# Designing a minibinder against a DUF5753 domain-containing protein

Our target was a DUF5753 domain-containing protein from Actinokineospora.

Target sequence: MLEEPRGITTDPPDDRFVVSKRRGDEWFPEFLAQERVATRIVDGCPLVLPRLLQTADYARAVLTTKDDLDACVRARLGRQSVITGADGPTPYTAYLYWTVFERPVVPAAAMAAQARHVVALAARDNITIRVLTRDSGYTPLLDGAFTYLEFRAATPVTQFEHLTFGLASWHSRVIGGIRDTLEAADRAALDAAASADFITLVAEKWDRQA

Starting binder: MRGKVEADPNPNGPSSSENEELLREAEELFEEYGVEFDEDAEEFARELAEYFSASEVLAIFRILLRFF

Folding the sequences together gives this model.
């Protein structure tokens, strides 16, 4: 990725977008570096669980790579130390629609384990999980998944994933719109305790189907 | 609206007529959202077309246009 300088002004860095073809699990080459320096990470996921919350079984089912699936699963799980590591884990919030937990991505026993894994993660001081239920109706989060990253001394970035491409944006209008989307999701979602209770109930439902 | 593309070049890039059709479709999409299809957006669309299909380019714009 190459950035052109703004040469003659003291204005903030250019508003810009970066688009790249999706290549297996990663489409944005600096993503891991950005995660490691972020001061806050927020995932909005209306359809499937975000990478940082996945069990090995779930990750294996959703990874599209043709090369060494076991290695790719281990790599994805290893990235989760950004929010679970002992040395200053990053503040993390996920806004998740209820259907994420009800979709049978993996067999019932593995779905129950996946749901309980999220509940266990939510018990950590730095991790907040918020569920949007059927009663939330429409929120702008339904328009597509994203990851929003804040930094100490740099412009926030929003990343969008599509079937065949990824899009990262530092543009002020996108940042503003994402913040508005997060505010709407925050108003509509269950609080953290109620969210954990909801997810636990779903895990119990999966147990009965196993 | 300004952007950069990070992808391997597509050796079967679009023809001039395919580009003009995409630009017409993009302009219609921008108008639907009430956003001006200016020279920066046109240049971005042309660059995207070197790497992505017309349907992908329009999908990229649909994501972006909701914020403008």
């Amino acid at each position: 990725m190459l950035e052109e300088p703004r040469g003659i002004t003291t204005d903030p860095p250019d508003d810009r977008f970066v688009v790249s073809k999706r290549r297996g699990d990663e489409w944005f080459p600096e993503f891991l570096a950005q995660e490691r320096v972020a001061t806050r990470i927020v995932d909005g996921c209306p359809l499937v669980l975000p990478r940082l919350l996945q069990t090995a079984d779930y990750a294996r089912a959703v990874l599209t790579t043709k090369d060494d699936l076991d290695a790719c699963v281990r790599a994805r799980l290893g990235r989760q130390s950004v929010i679970t590591g002992a040395d200053g884990p990053t503040p993390y919030t996920a806004y998740l629609y209820w259907t994420v937990f009800e979709r049978p991505v993996v067999p019932a026993a593995a779905m129950a384990a996946q749901a309980r894994h999220v509940v266990a993660l939510a018990a950590r001081d730095n991790i907040t999980i918020r569920v949007l239920t059927r009663d939330s109706g429409y929120t702008p989060l339904l328009d597509g998944a994203f990851t929003y990253l804040e930094f100490r001394a740099a412009t926030p970035v929003t990343q969008f994933e599509h079937l065949t491409f990824g899009l990262a944006s530092w543009h002020s209008r996108v940042i503003g719109g994402i913040r508005d989307t997060l505010e709407a999701a925050d108003r509509a979602a269950l609080d953290a305790a109620a969210s954990a209770d909801f997810i636990t109930l779903v895990a119990e439902k999966w147990d009965r189907q196993a | 609206m300004r952007g950069k593309v990070e992808a391997d070049p597509n050796p079967n890039g679009p023809s001039s007529s395919e580009n003009e059709e995409l630009l017409r479709e993009a302009e219609e999409l921008f108008e639907e959202y009430g956003v001006e299809f200016d020279e920066d957006a046109e240049e971005f669309a042309r660059e995207l077309a070197e790497y992505f299909s017309a349907s992908e380019v329009l999908a990229i714009f649909r994501i972006l246009l909701r914020f403008f």

Every structure and every change in binding here was computed, and none was measured.

## Round 1: L64→I

We began in the binder's third helix with L64→I. The leucine had rested against the target's F17 and L167. The substitution was predicted to improve binding, and it was carried forward.

Isoleucine kept the same partners. Elsewhere, the binder's K4 and F44 picked up the target's V18 and V19, respectively, while binder A59 lost touch with target H162. Perhaps branching closer to the backbone let this hydrophobic side chain seat the helix more snugly.

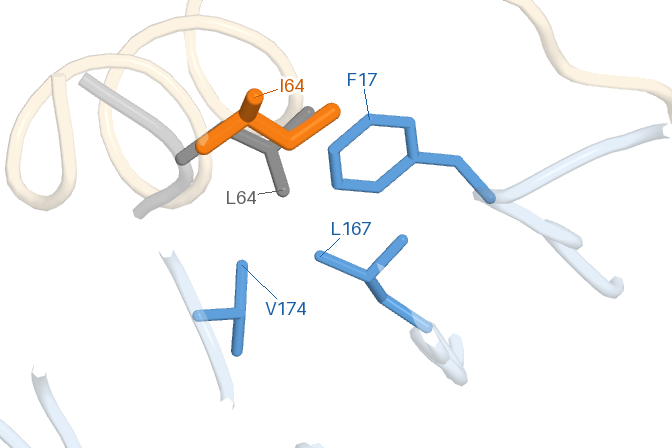
L64→I is shown with the target's F17, L167 and V174, with the old side chain in gray, the new one in orange and target residues in blue. Only one of the repeated predictions is pictured each time, with dashes for its possible hydrogen bonds; the text goes by what most predictions agree on, which may be fewer bonds.

## Round 2: E56→D

Near the start of that helix, E56→D shortened a side chain that hydrogen-bonded to the target's T164. Predicted binding was essentially unchanged, so glutamate stayed.

Aspartate made that bond too. Apparently either acid could reach the threonine.

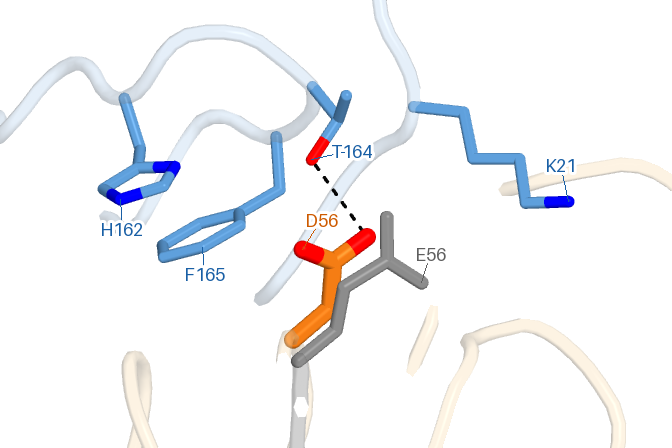
E56→D is shown near the target's K21, H162, T164 and F165.

## Round 3: K4→R

Now to the binder's strand, and K4→R. The lysine's side chain lay against the target's D15 and V18, and its backbone hydrogen-bonded to those of F17 and V19. The variant came out level with the best design so far in the prediction and was not kept.

Arginine preserved the backbone pairing and the V18 contact, though not the packing on D15. One long, positive side chain seemed to serve about as well as another.

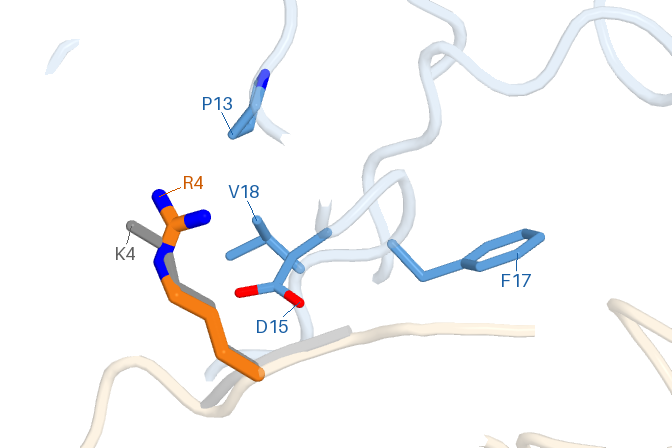
K4→R is shown with the target's P13, D15, F17 and V18.

## Round 4: R2→L

Just before the strand came R2→L, at a residue whose backbone bonded to the backbones of the target's R16 and F17. By the model, this design was less likely to bind, and arginine remained.

Leucine kept the bond to F17 and packed against that residue, but the bond to R16 disappeared, as did binder M1's contact with F17. The new hydrophobic contact may have come at the price of pulling the binder's tip out of line.

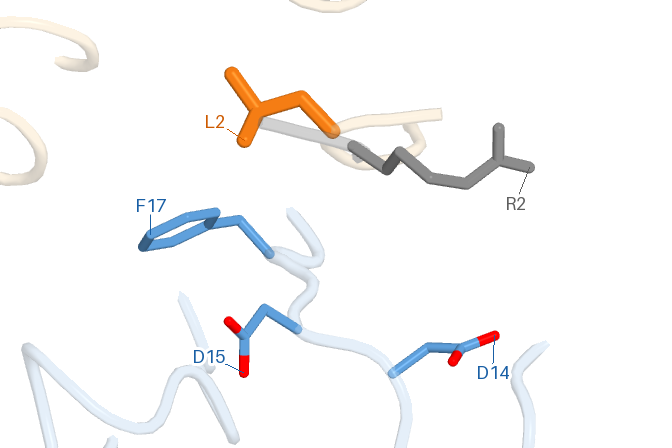
R2→L is shown beside the target's D14, D15 and F17.

## Round 5: G3→K, E6→Q and I63→K

Here we had G3→K, E6→Q and I63→K together. G3 had only grazed the target's D15 and F17. E6 had touched V18, paired with the backbone of V19 and sat near the like-charged E30, while I63 had nestled against F160, F165 and L167. The combination fell far behind in the prediction and was dropped.

K3 leaned on the target's F17, which binder F44 no longer touched. Q6 left V18 but added backbone bonds to S20 and K21. K63 still reached F160 and L167 but lost F165. My main suspect is that lysine, because burying a charge among hydrophobic residues is costly, although this round could not separate the substitutions.

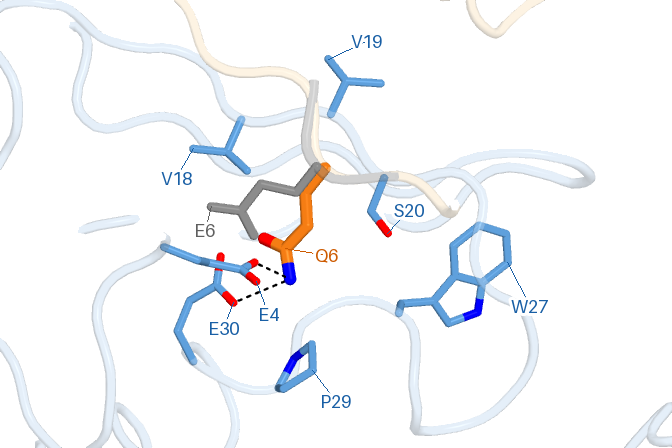
E6→Q is shown with the target's E4, V18, V19, S20, W27, P29 and E30.

## Round 6: I60→F

With I60→F, an aromatic ring entered the third helix where isoleucine had packed against the target's V19 and F165. This was predicted to diminish binding, so isoleucine stayed.

The ring kept those partners and reached F17 and L167 as well. But look at the rest of the binder: I64 lost the target's L167, F44 lost V19, and K4 lost V18. The larger side chain probably crowded its neighbours away from the surface.

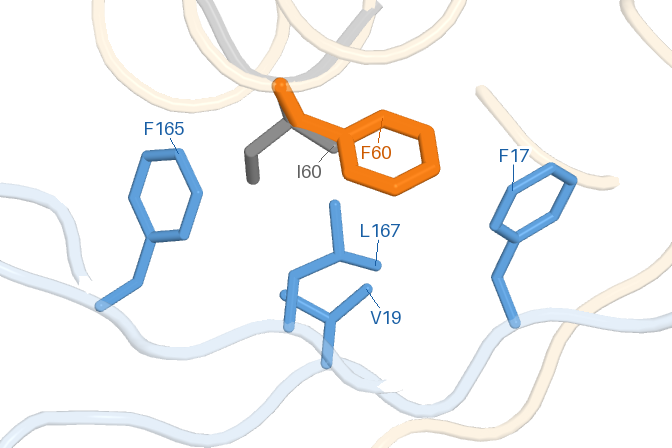
I60→F is shown among the target's F17, V19, F165 and L167.

## Round 7: Y51→F

In the binder's second helix, Y51→F removed a hydroxyl from a residue whose backbone hydrogen-bonded to the target's K21. The model found binding about as likely as before, and the substitution was not adopted.

That bond survived, as you might expect, since it never involved the hydroxyl. A salt bridge also appeared between binder R2 and target D15, with no evident benefit.

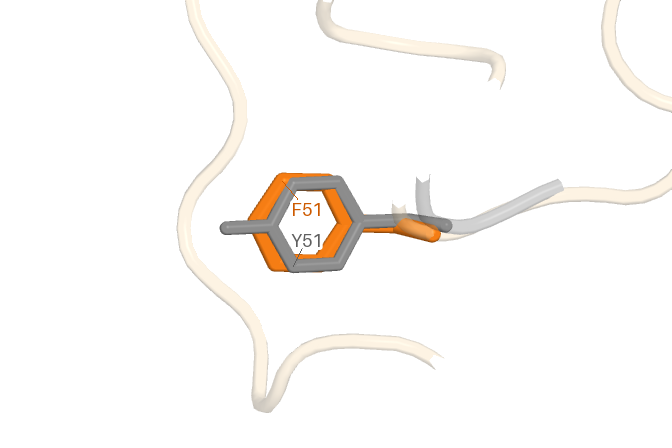
Y51→F is shown alone, with no target residue near enough to be drawn.

## Round 8: I64→N

We returned to position 64 for I64→N, placing an amide where isoleucine met the target's F17 and L167. The prediction put this variant behind the best design so far, which kept its isoleucine.

Asparagine touched F17 but let go of L167. The binder's R2 also lost its backbone bond to F17, and K4 and F44 slipped off V18 and V19. A polar group presumably suited this oily patch less well than either leucine or isoleucine.

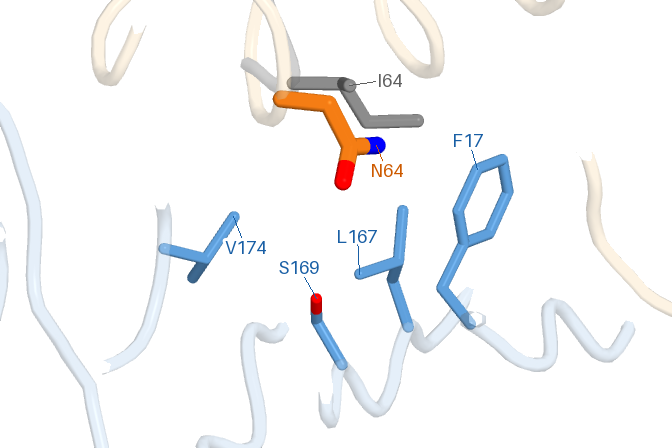
I64→N is shown with the target's F17, L167, S169 and V174.

## Round 9: L48→F

Back in the second helix, L48→F enlarged a residue that sat against the target's V19. It was predicted to impair binding and was set aside.

Phenylalanine still touched only V19, while the packing around it shifted. Binder E56 and A59 gained the target's F165 and H162, but F52 lost F165, F44 lost V19, and K4 lost V18. The extra bulk seems to have disturbed an already close fit.

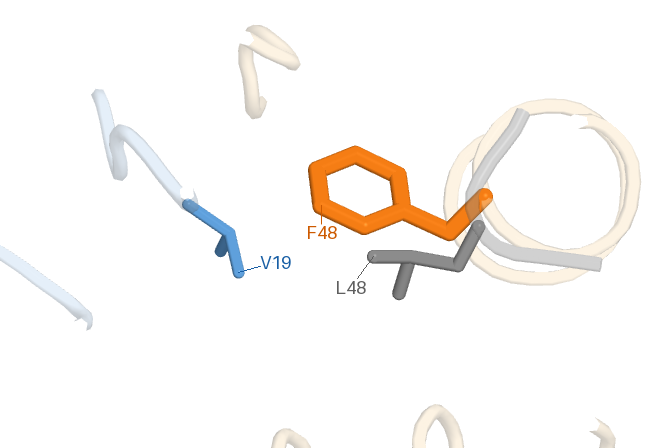
L48→F is shown next to the target's V19.

## Round 10: K4→L

Next was K4→L, replacing the strand lysine that lay along the target's D15 and V18 and paired with F17 and V19. The leucine version was less likely to bind, by the model, and went no further.

The backbone bonds held, but both side-chain contacts vanished. Unlike lysine or arginine, leucine had no polar end to offer the acidic D15, which may explain the difference.

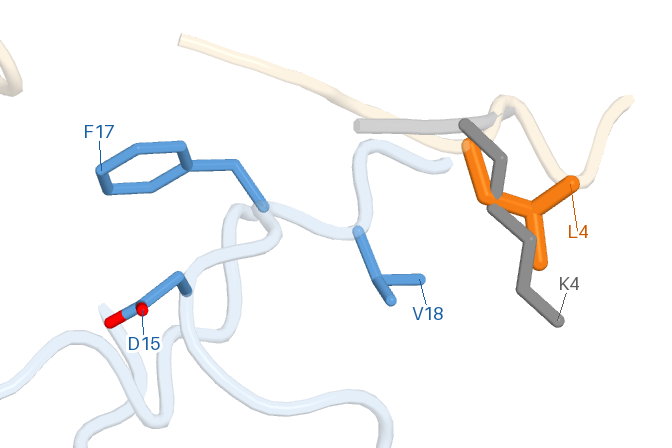
K4→L is shown with the target's D15, F17 and V18.

## Round 11: K4→R, E6→N and L23→V

This round combined K4→R, E6→N and L23→V. K4 had touched the target's D15 and V18 while pairing with F17 and V19. E6 had contacted V18 and the V19 backbone, close to the target's E30, and binder L23, in the first helix, had no lasting target contact. The design came out ahead in the prediction, and all three substitutions were carried forward.

R4 kept the lysine's contacts, V23 stayed clear of the target, and binder A59 regained H162. N6 gave up V18, held the V19 backbone and hydrogen-bonded to E30. Turning a repulsion into a hydrogen bond is an appealing explanation, especially as K4→R alone had made little difference. Still, neither E6→N nor L23→V was tested by itself.

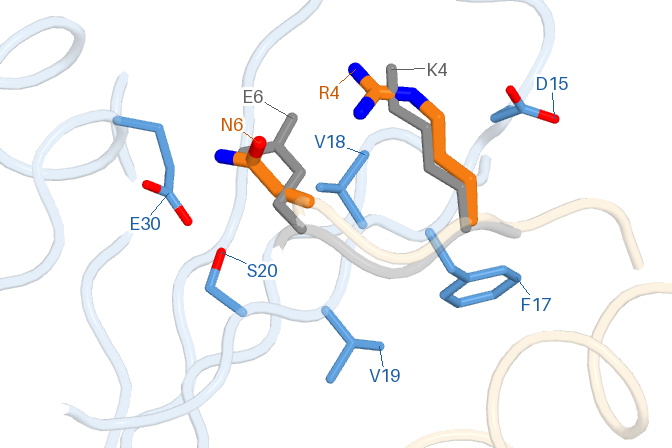
K4→R and E6→N are shown with the target's D15, F17, V18, V19, S20 and E30.

## Round 12: R4→S, D8→K and F67→Y

Then came R4→S, D8→K and F67→Y. R4 had lain along the target's D15 and V18, D8 had just brushed R23, and F67 had packed against F160, R173, V174, G177 and I178. Predicted binding hardly moved, and none was retained.

S4 kept the backbone pairing and lost V18, but hydrogen-bonded to D15, consistent with a preference for polar groups there. K8 brought a positive charge near the target's positive R23, and Y67 kept all the ring's partners except R173. Each change may have been mild, or their effects may have cancelled.

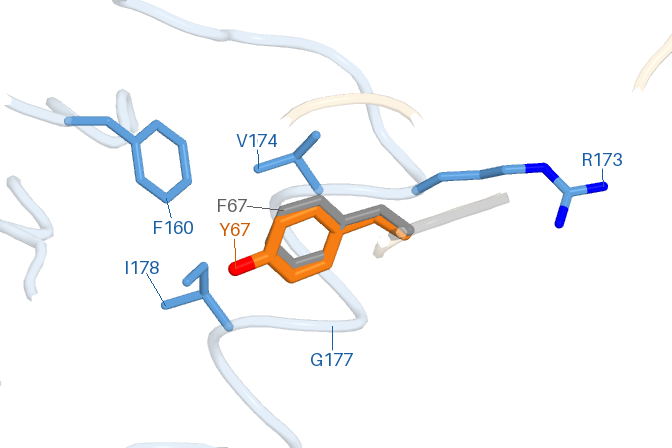
F67→Y is shown among the target's F160, R173, V174, G177 and I178.

## Round 13: E56→D

E56→D came up again, now in the updated binder, where glutamate still bonded to the target's T164. The two designs finished about even in the prediction, and E56 stayed.

Aspartate kept the bond and also touched F165. As before, the acid's length appeared to matter little.

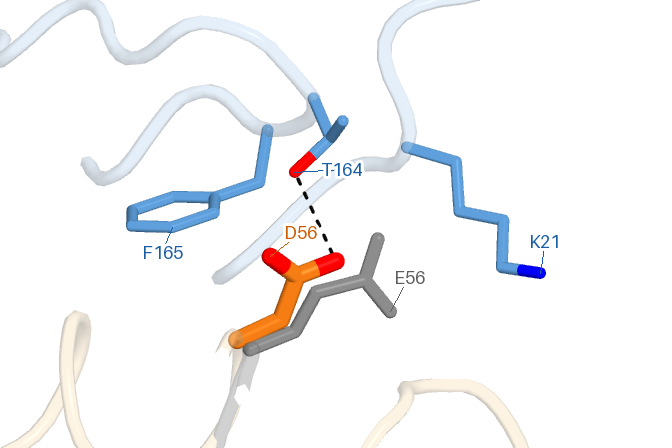
E56→D is shown with the target's K21, T164 and F165.

## Round 14: Y51→T, A59→E and F67→L

The substitutions here were Y51→T, A59→E and F67→L. Y51 had bonded through its backbone to the target's K21, A59 had sat against H162 and F165, and F67 had covered F160, R173, V174, G177 and I178. Together they were predicted to diminish binding and were discarded.

T51 touched K21 without the hydrogen bond, E59 kept alanine's partners, and L67 lost R173. Binder F52 and F68 gained the target's S20 and V174, but N6 lost its bond to E30. Lost hydrogen bonds, a charge beside F165 or a smaller side chain at 67 could each have contributed.

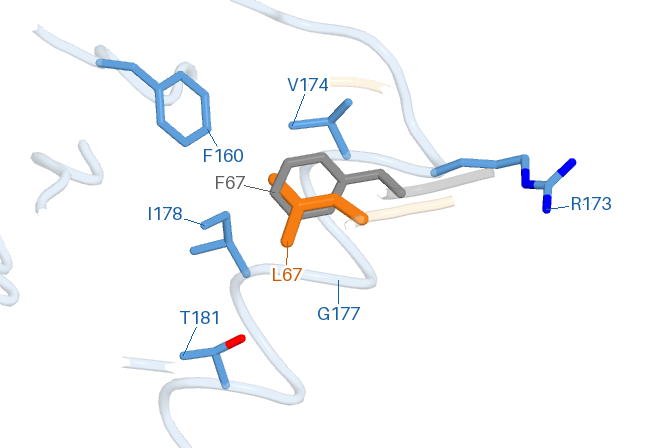
F67→L is shown with the target's F160, R173, V174, G177, I178 and T181.

## Round 15: L48→Y, I60→V and R66→W

In this round we had L48→Y, I60→V and R66→W. L48 had touched the target's V19, I60 had touched V19 and F165, and R66 had lain against D143, hydrogen-bonding to its backbone. By the model, the result was far less likely to bind, and it was not kept.

Y48 and V60 retained their partners, while W66 packed on P140 and D143 without the hydrogen bond. Binder N6 gained the target's S20, but F52 lost F165, F68 lost F17, and R2 lost its backbone bond to F17. Another ring at 48 may have repeated the crowding suspected in round 9, though we cannot apportion the blame.

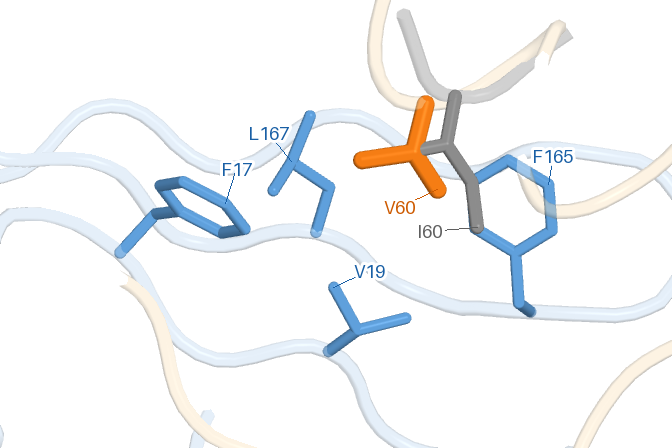
I60→V is shown among the target's F17, V19, F165 and L167.

## What this target wants

The best design overall came from round 11 and carried K4→R, E6→N, L23→V and L64→I. It came out far ahead of the starting binder in the prediction, with a confidently modelled interface.

Final binder: MRGRVNADPNPNGPSSSENEELVREAEELFEEYGVEFDEDAEEFARELAEYFSASEVLAIFRIILRFF

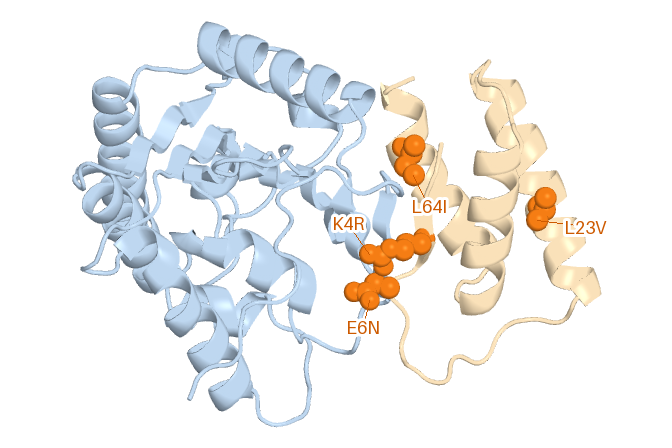
The final complex is shown with the target in pale blue, the binder in pale orange and the side chains that differ from the start as orange spheres.

So what did the predictions favor? First, backbone pairing of binder positions 2, 4 and 6 with the target's R16, F17 and V19. Arginine did better than leucine at 2, and position 4 preferred a polar or positive side chain near the target's D15. At 6, the best design offered E30 a neutral hydrogen-bonding partner.

Second, they favored a closely fitted hydrophobic face. The binder's F44, L48, F52, A59, I60, I63 and I64 covered the target's F17, V19, F160, F165 and L167, with aromatic F67 and F68 extending toward R173 and its neighbours. Medium-sized aliphatic side chains suited 48, 60 and 64. Around the rim, either acid served at 56 and either tyrosine or phenylalanine at 51, while R66 held the backbone of the target's D143.

Finally, the predictions argued against rings at 48 or 60, leucine at 2 or 4, a polar group at 64 and, less certainly, a charge at 63. A side chain's new contacts were little help when its neighbours lost theirs.